Student: The target is a Roadblock/LAMTOR2 domain-containing protein: MRETLIDFNDRLKRGVERVPGAVGGSLVGLDGIEIASYDTGEIDTAVMDAELASALSSALRSSNGMGAGRVQELILTSDGMTAVARTIGSEFFVCVLLRGDYSLGLARIEALRMGKEFEDSLI
The starting binder is a nanobody: EVQLQASGGGLVQAGGSLRLSCAASRSLSDFLRTGWYRQAPGKQRELVASITSDGTTTYPDSVKGRFAISRDNAENTVYLQMNSLKPEDTAVYYCNTIAKNSYGFWGQGTQVTVSS

Tutor: All structures and binding effects here are computed rather than measured, and could be mistaken.

Student: Say we engineer L32->I into the binder, numbering straight along the chain. Gain, loss, or no real change?

Tutor: A predicted loss. In CDR1, L32 rests against the target's I33 and I35, whereas the mutant has no reliable pose. Isoleucine is just as hydrophobic but branches nearer the backbone, so shape may matter here.

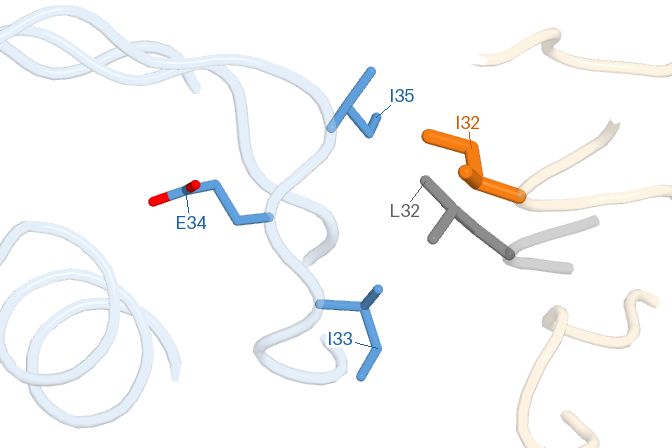
L32->I beside the target's I33, E34 and I35, with the old side chain gray, the new one orange and target residues blue. Each close-up shows one of several predicted models, with close polar atoms joined by dashes; the text counts only contacts that most of the models share.

Student: Does T52->Y + S102->K reduce binding?

Tutor: Yes, predicted binding falls sharply. T52 in CDR2 only grazes the target's D31 and I33, and S102 in CDR3 its F8 and L122. The mutant cannot be placed with confidence. Both replacements add bulk, and either could be responsible.

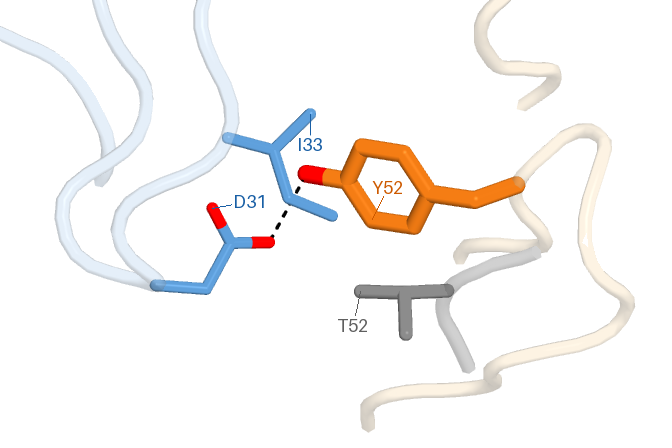
T52->Y near the target's D31 and I33.

Student: In which direction does S102->T alone push binding?

Tutor: Upward, in the prediction, making this the incumbent. Threonine keeps the hydroxyl and adds a methyl, lightly touching the target's I6 and F8 instead of F8 and L122. The binder's N101 gains packing against target D7, while its Y103 leaves target L5. The loop may settle more favorably.

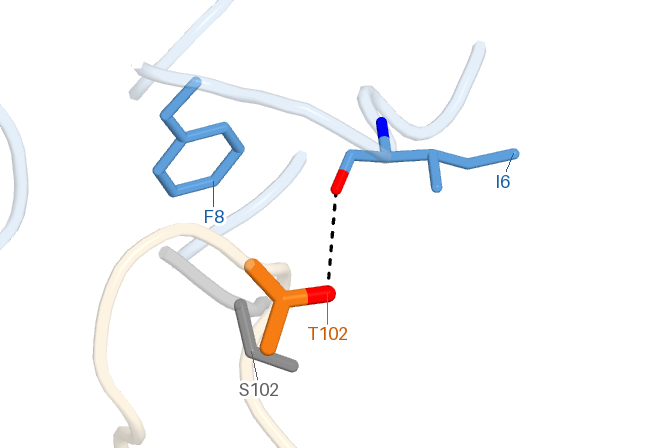
S102->T near the target's I6 and F8.

Student: Does T52->I compromise binding relative to the incumbent?

Tutor: No, it's a predicted improvement, and we keep it. In the incumbent, T52 lies against the target's I33, and isoleucine does the same. Trading a hydroxyl for hydrocarbon probably suits that nonpolar neighbor.

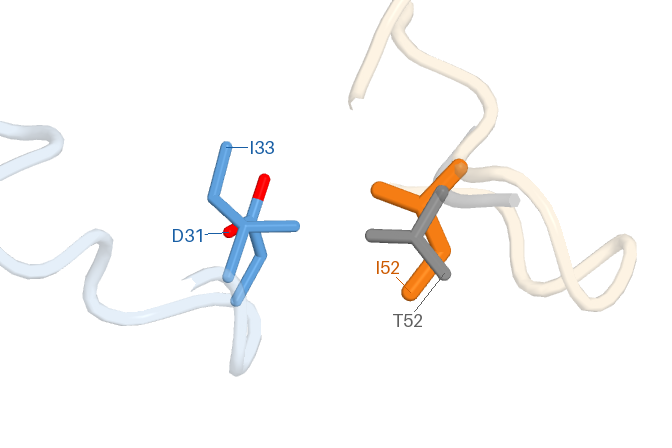
T52->I near the target's D31 and I33.

Student: Say we introduce Y103->A + G104->A. Gain, loss, or no real change?

Tutor: A predicted gain, and both CDR3 mutations carry forward. Y103 contacts the target's I6 and S121; alanine retains only S121. A104 preserves glycine's backbone hydrogen bond with target S121 and adds packing on L122. That new contact may help, as may shedding the ring, but this step cannot separate them.

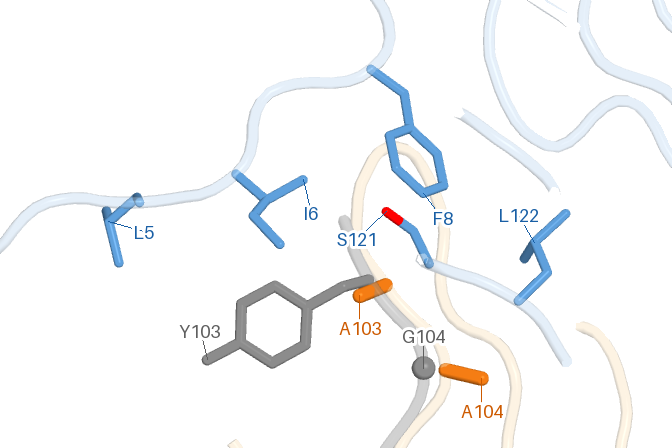
Y103->A + G104->A with the target's I6, S121 and L122.

Student: Does R33->T + I52->L reduce binding?

Tutor: Yes, it is predicted to drop steeply, with no dependable pose. In CDR1, R33 forms a salt bridge with the target's E91, which threonine cannot replace. Leucine also reshapes the side chain facing target I33, so the blame is unassigned.

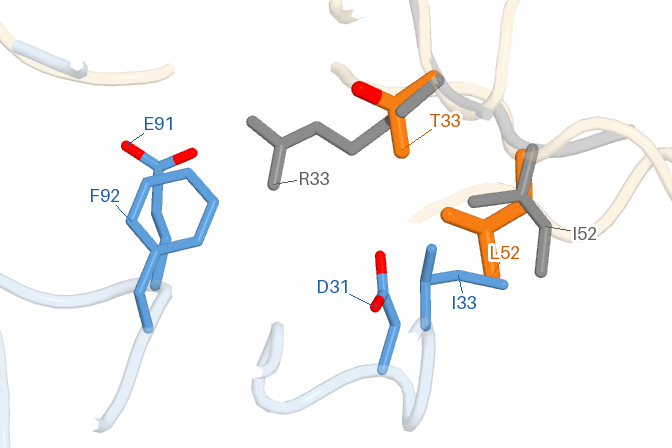
R33->T + I52->L laid onto the earlier design's pose, near the target's D31, I33 and E91.

Student: Which way does L32->R + A104->T push binding?

Tutor: Far downward, by prediction, and the pose is uncertain. L32 now packs against the target's I35, and A104 sits against its S121 and L122. A charge beside a hydrophobic residue could hurt, as could branching so near a backbone hydrogen bond.

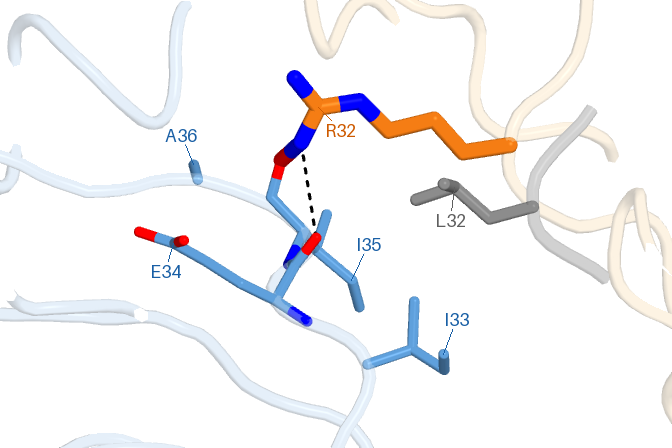
L32->R near the target's I33, I35 and A36.

Student: Does L32->K + K100->L compromise binding?

Tutor: Yes, severely in the model, which finds no convincing pose. Lysine puts a charge by the target's I35. Meanwhile, K100 in CDR3 normally makes a salt bridge with target E34 and hydrogen-bonds to its backbone, and leucine's side chain can do neither. Either mutation might explain the loss.

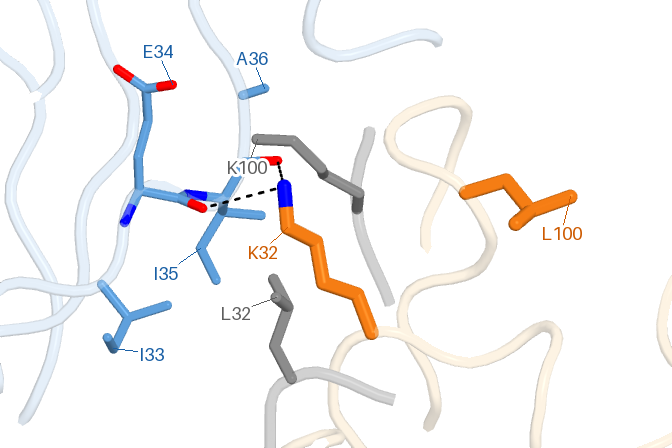
L32->K + K100->L near the target's I33, E34 and I35.

Student: Suppose we make R33->H. Gain, loss, or no real change?

Tutor: A large predicted loss. Histidine gives up the salt bridge to target E91, instead hydrogen-bonding to D31 and leaning on I33. The binder's I98 also picks up target L122. These additions apparently cannot replace the charge pair.

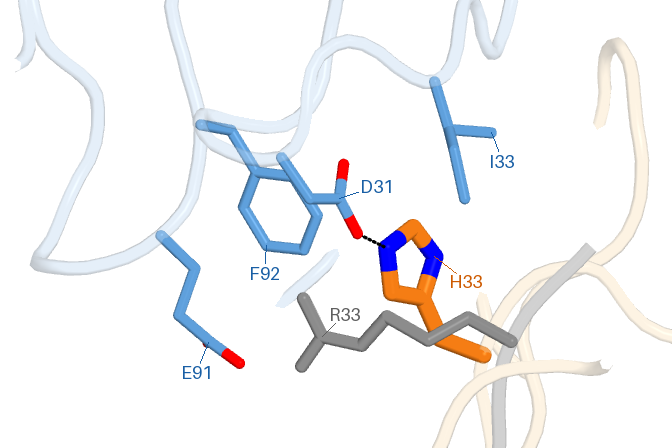
R33->H among the target's D31, I33, E91 and F92.

Student: Does R33->Y reduce binding?

Tutor: Yes, greatly, according to the prediction, and no trustworthy pose emerges. Tyrosine is large and can donate a hydrogen bond, but it offers target E91 no positive charge.

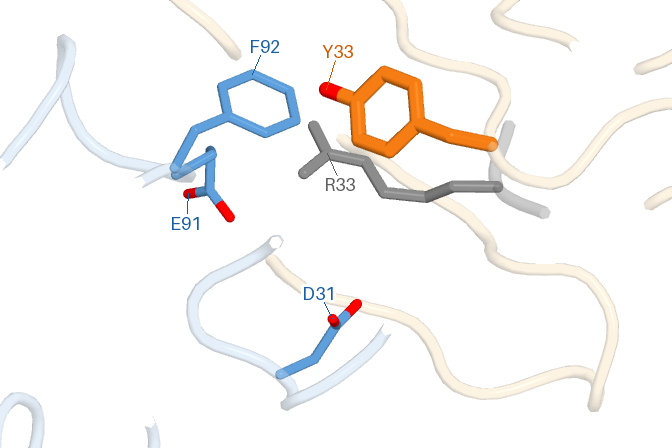
R33->Y near the target's D31, E91 and F92.

Student: In which direction does A103->I push binding?

Tutor: Downward, in the model. Alanine touches only the target's S121, while isoleucine also reaches T4 and I6. However, the binder's N101 loses its backbone-to-backbone hydrogen bond with target F8. The extra packing may come at the cost of shifting CDR3.

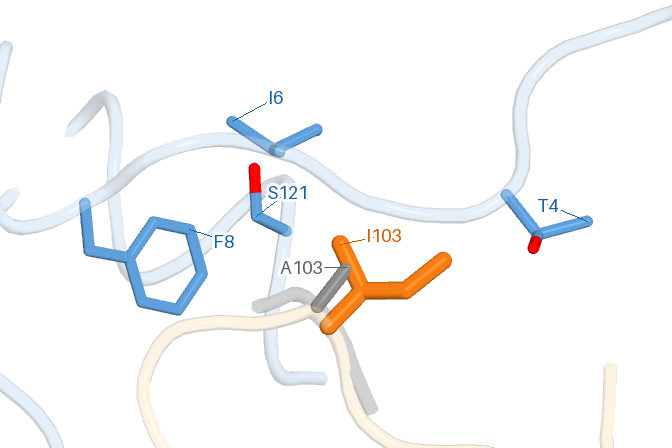
A103->I with the target's T4, I6, F8 and S121.

Student: Does T102->M compromise binding relative to the incumbent?

Tutor: Yes, the predicted loss is large, with no reliable pose. T102 merely brushes the target's I6 and F8, but light contact need not mean spare room. Methionine may be too long, or the loop may depend on the hydroxyl that serine and threonine share.

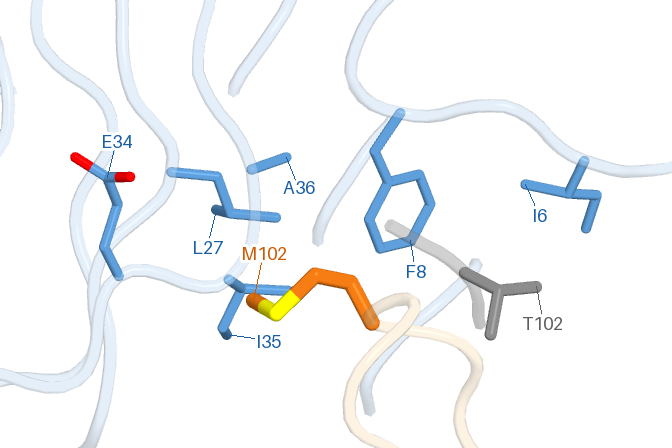
T102->M laid onto the earlier design's pose, near the target's I6, F8, L27 and I35.

Student: Say we engineer in R33->S. Gain, loss, or no real change?

Tutor: A heavy predicted loss, and the binder's placement is uncertain. Serine is polar, but short and neutral, so it cannot reproduce arginine's bridge to target E91.

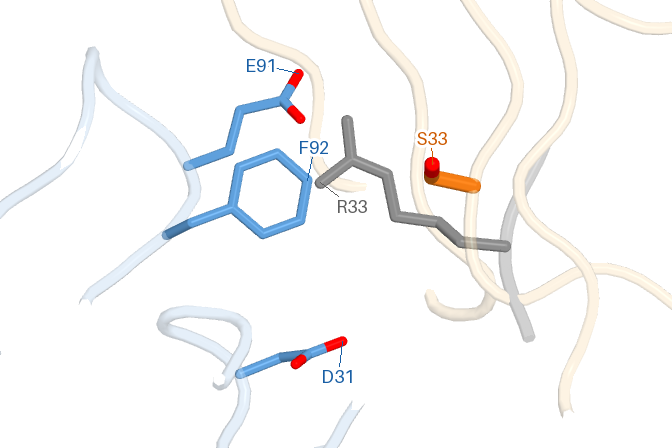
R33->S near the target's D31, E91 and F92.

Student: Does I52->Y reduce binding?

Tutor: Yes, the model has it weakening. Tyrosine leaves the target's I33 to pack on D31 and hydrogen-bond to E91. The binder's S50 also bonds to E91, its N96 bonds to the backbone of target L122, and its I98 packs on L122. But the binder's Y37 stops packing on E91. The new contacts seemingly fail to make up for the original nonpolar fit.

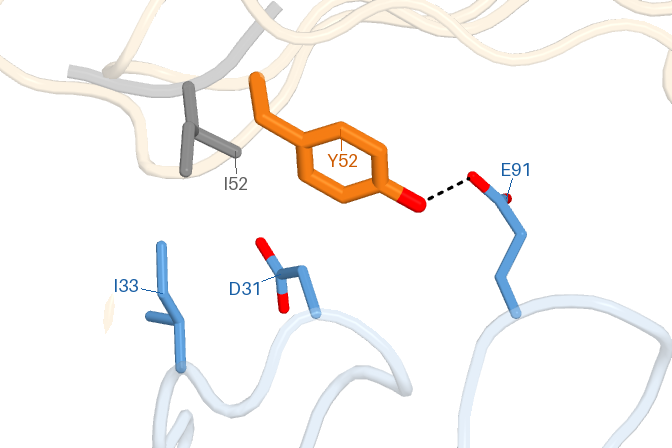
I52->Y with the target's D31, I33 and E91.

Student: Which way does R33->M push binding?

Tutor: Steeply downward, as computed, without a credible pose. Methionine mimics arginine's long, flexible stem but lacks its charged tip. That again suggests the pairing with target E91 is what counts.

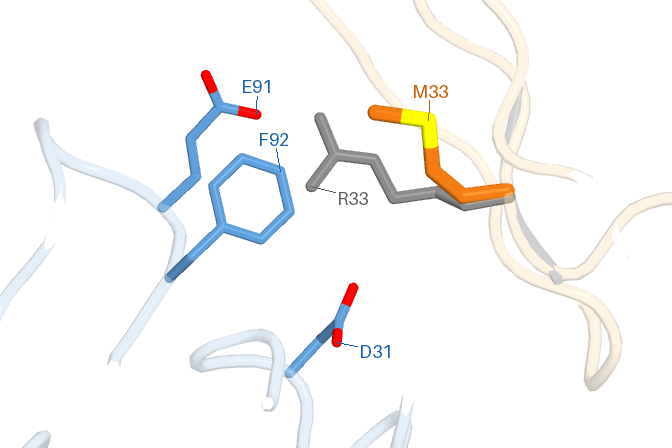
R33->M laid onto the earlier design's pose, near the target's D31, E91 and F92.

Student: Does A104->N compromise binding?

Tutor: Yes, badly in the prediction, and the pose is unresolved. Alanine's methyl meets the target's L122 while its backbone bonds to S121. A larger, polar amide probably fits poorly at such close quarters.

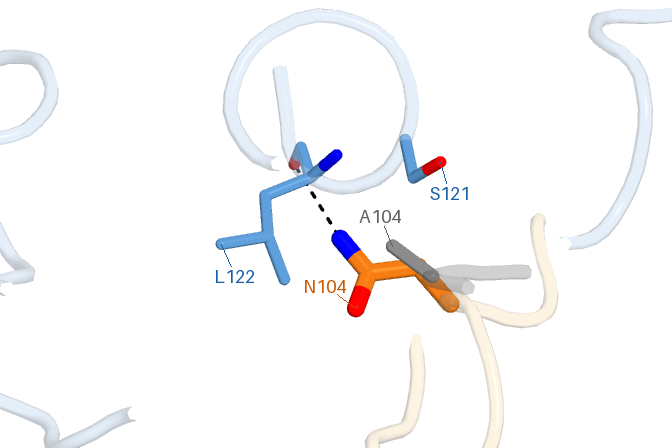
A104->N beside the target's S121 and L122.

Student: Suppose we make L32->P. Gain, loss, or no real change?

Tutor: A large predicted loss. Proline contacts the target's I33 rather than I35. It lacks leucine's reach and constrains the backbone, which might also disturb the binder's neighboring R33.

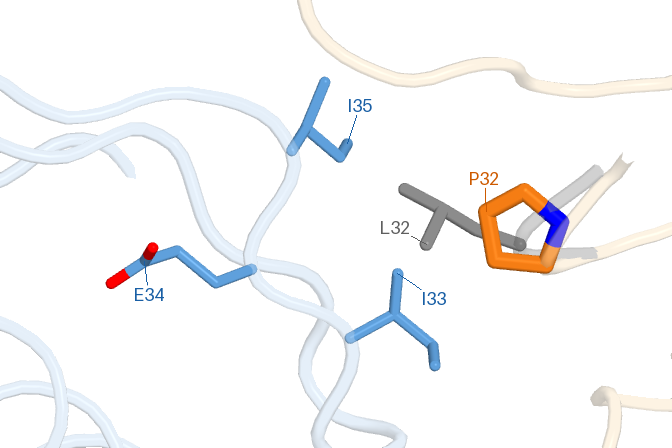
L32->P near the target's I33, E34 and I35.

Student: Does A103->L reduce binding?

Tutor: Yes, predicted binding falls a long way. Leucine loses the packing on target S121 and only skims T4, I6, D7 and F8. As with isoleucine, the binder's N101 loses its backbone-to-backbone bond to F8, suggesting that these branched side chains displace the loop.

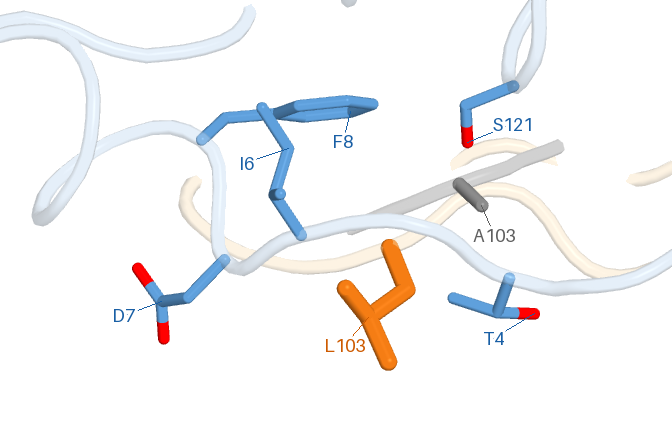
A103->L with the target's T4, I6, D7, F8 and S121.

Student: Which design comes out best overall?

Tutor: The one carrying T52->I + S102->T + Y103->A + G104->A. It is predicted to bind far better than the start, with a confidently modelled interface: EVQLQASGGGLVQAGGSLRLSCAASRSLSDFLRTGWYRQAPGKQRELVASIISDGTTTYPDSVKGRFAISRDNAENTVYLQMNSLKPEDTAVYYCNTIAKNTAAFWGQGTQVTVSS

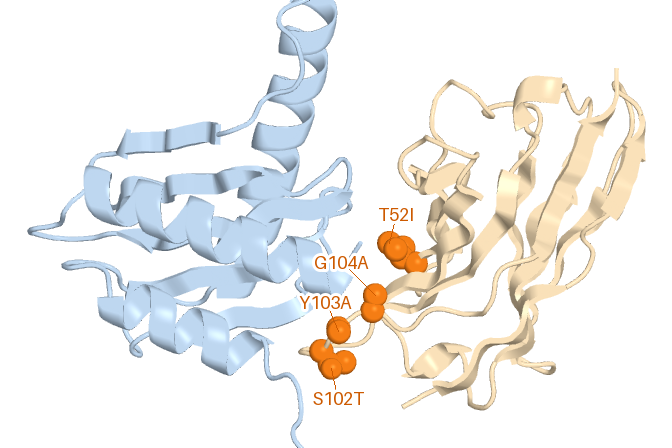
The whole final complex, with the target pale blue, the binder pale orange and side chains that differ from the start as orange spheres.

Student: So what does this target want from a binder?

Tutor: The predictions favor arginine at binder position 33, paired with target E91, which the framework's Y37 and L47 also contact. They favor well-fitted hydrophobic side chains too: L32 against target I35, I52 against target I33, and I98 against target I35 and F92.

In CDR3, the best design has K100 pairing with target E34, and N101 hydrogen-bonding to target D7 and the backbones of F8, N9 and I35, though neither residue is tested on its own. Small residues are favored next: threonine at 102 and alanines at 103 and 104, close to the target's S121 and L122, with framework W106 resting on target I123.

The predictions argue against removing the charge at 33, replacing leucine at 32 even with isoleucine, putting tyrosine at 52, or enlarging the small residues at 102 to 104. Extra contacts appear to be a poor trade when they cost the salt bridge to E91 or CDR3's backbone hydrogen bonding.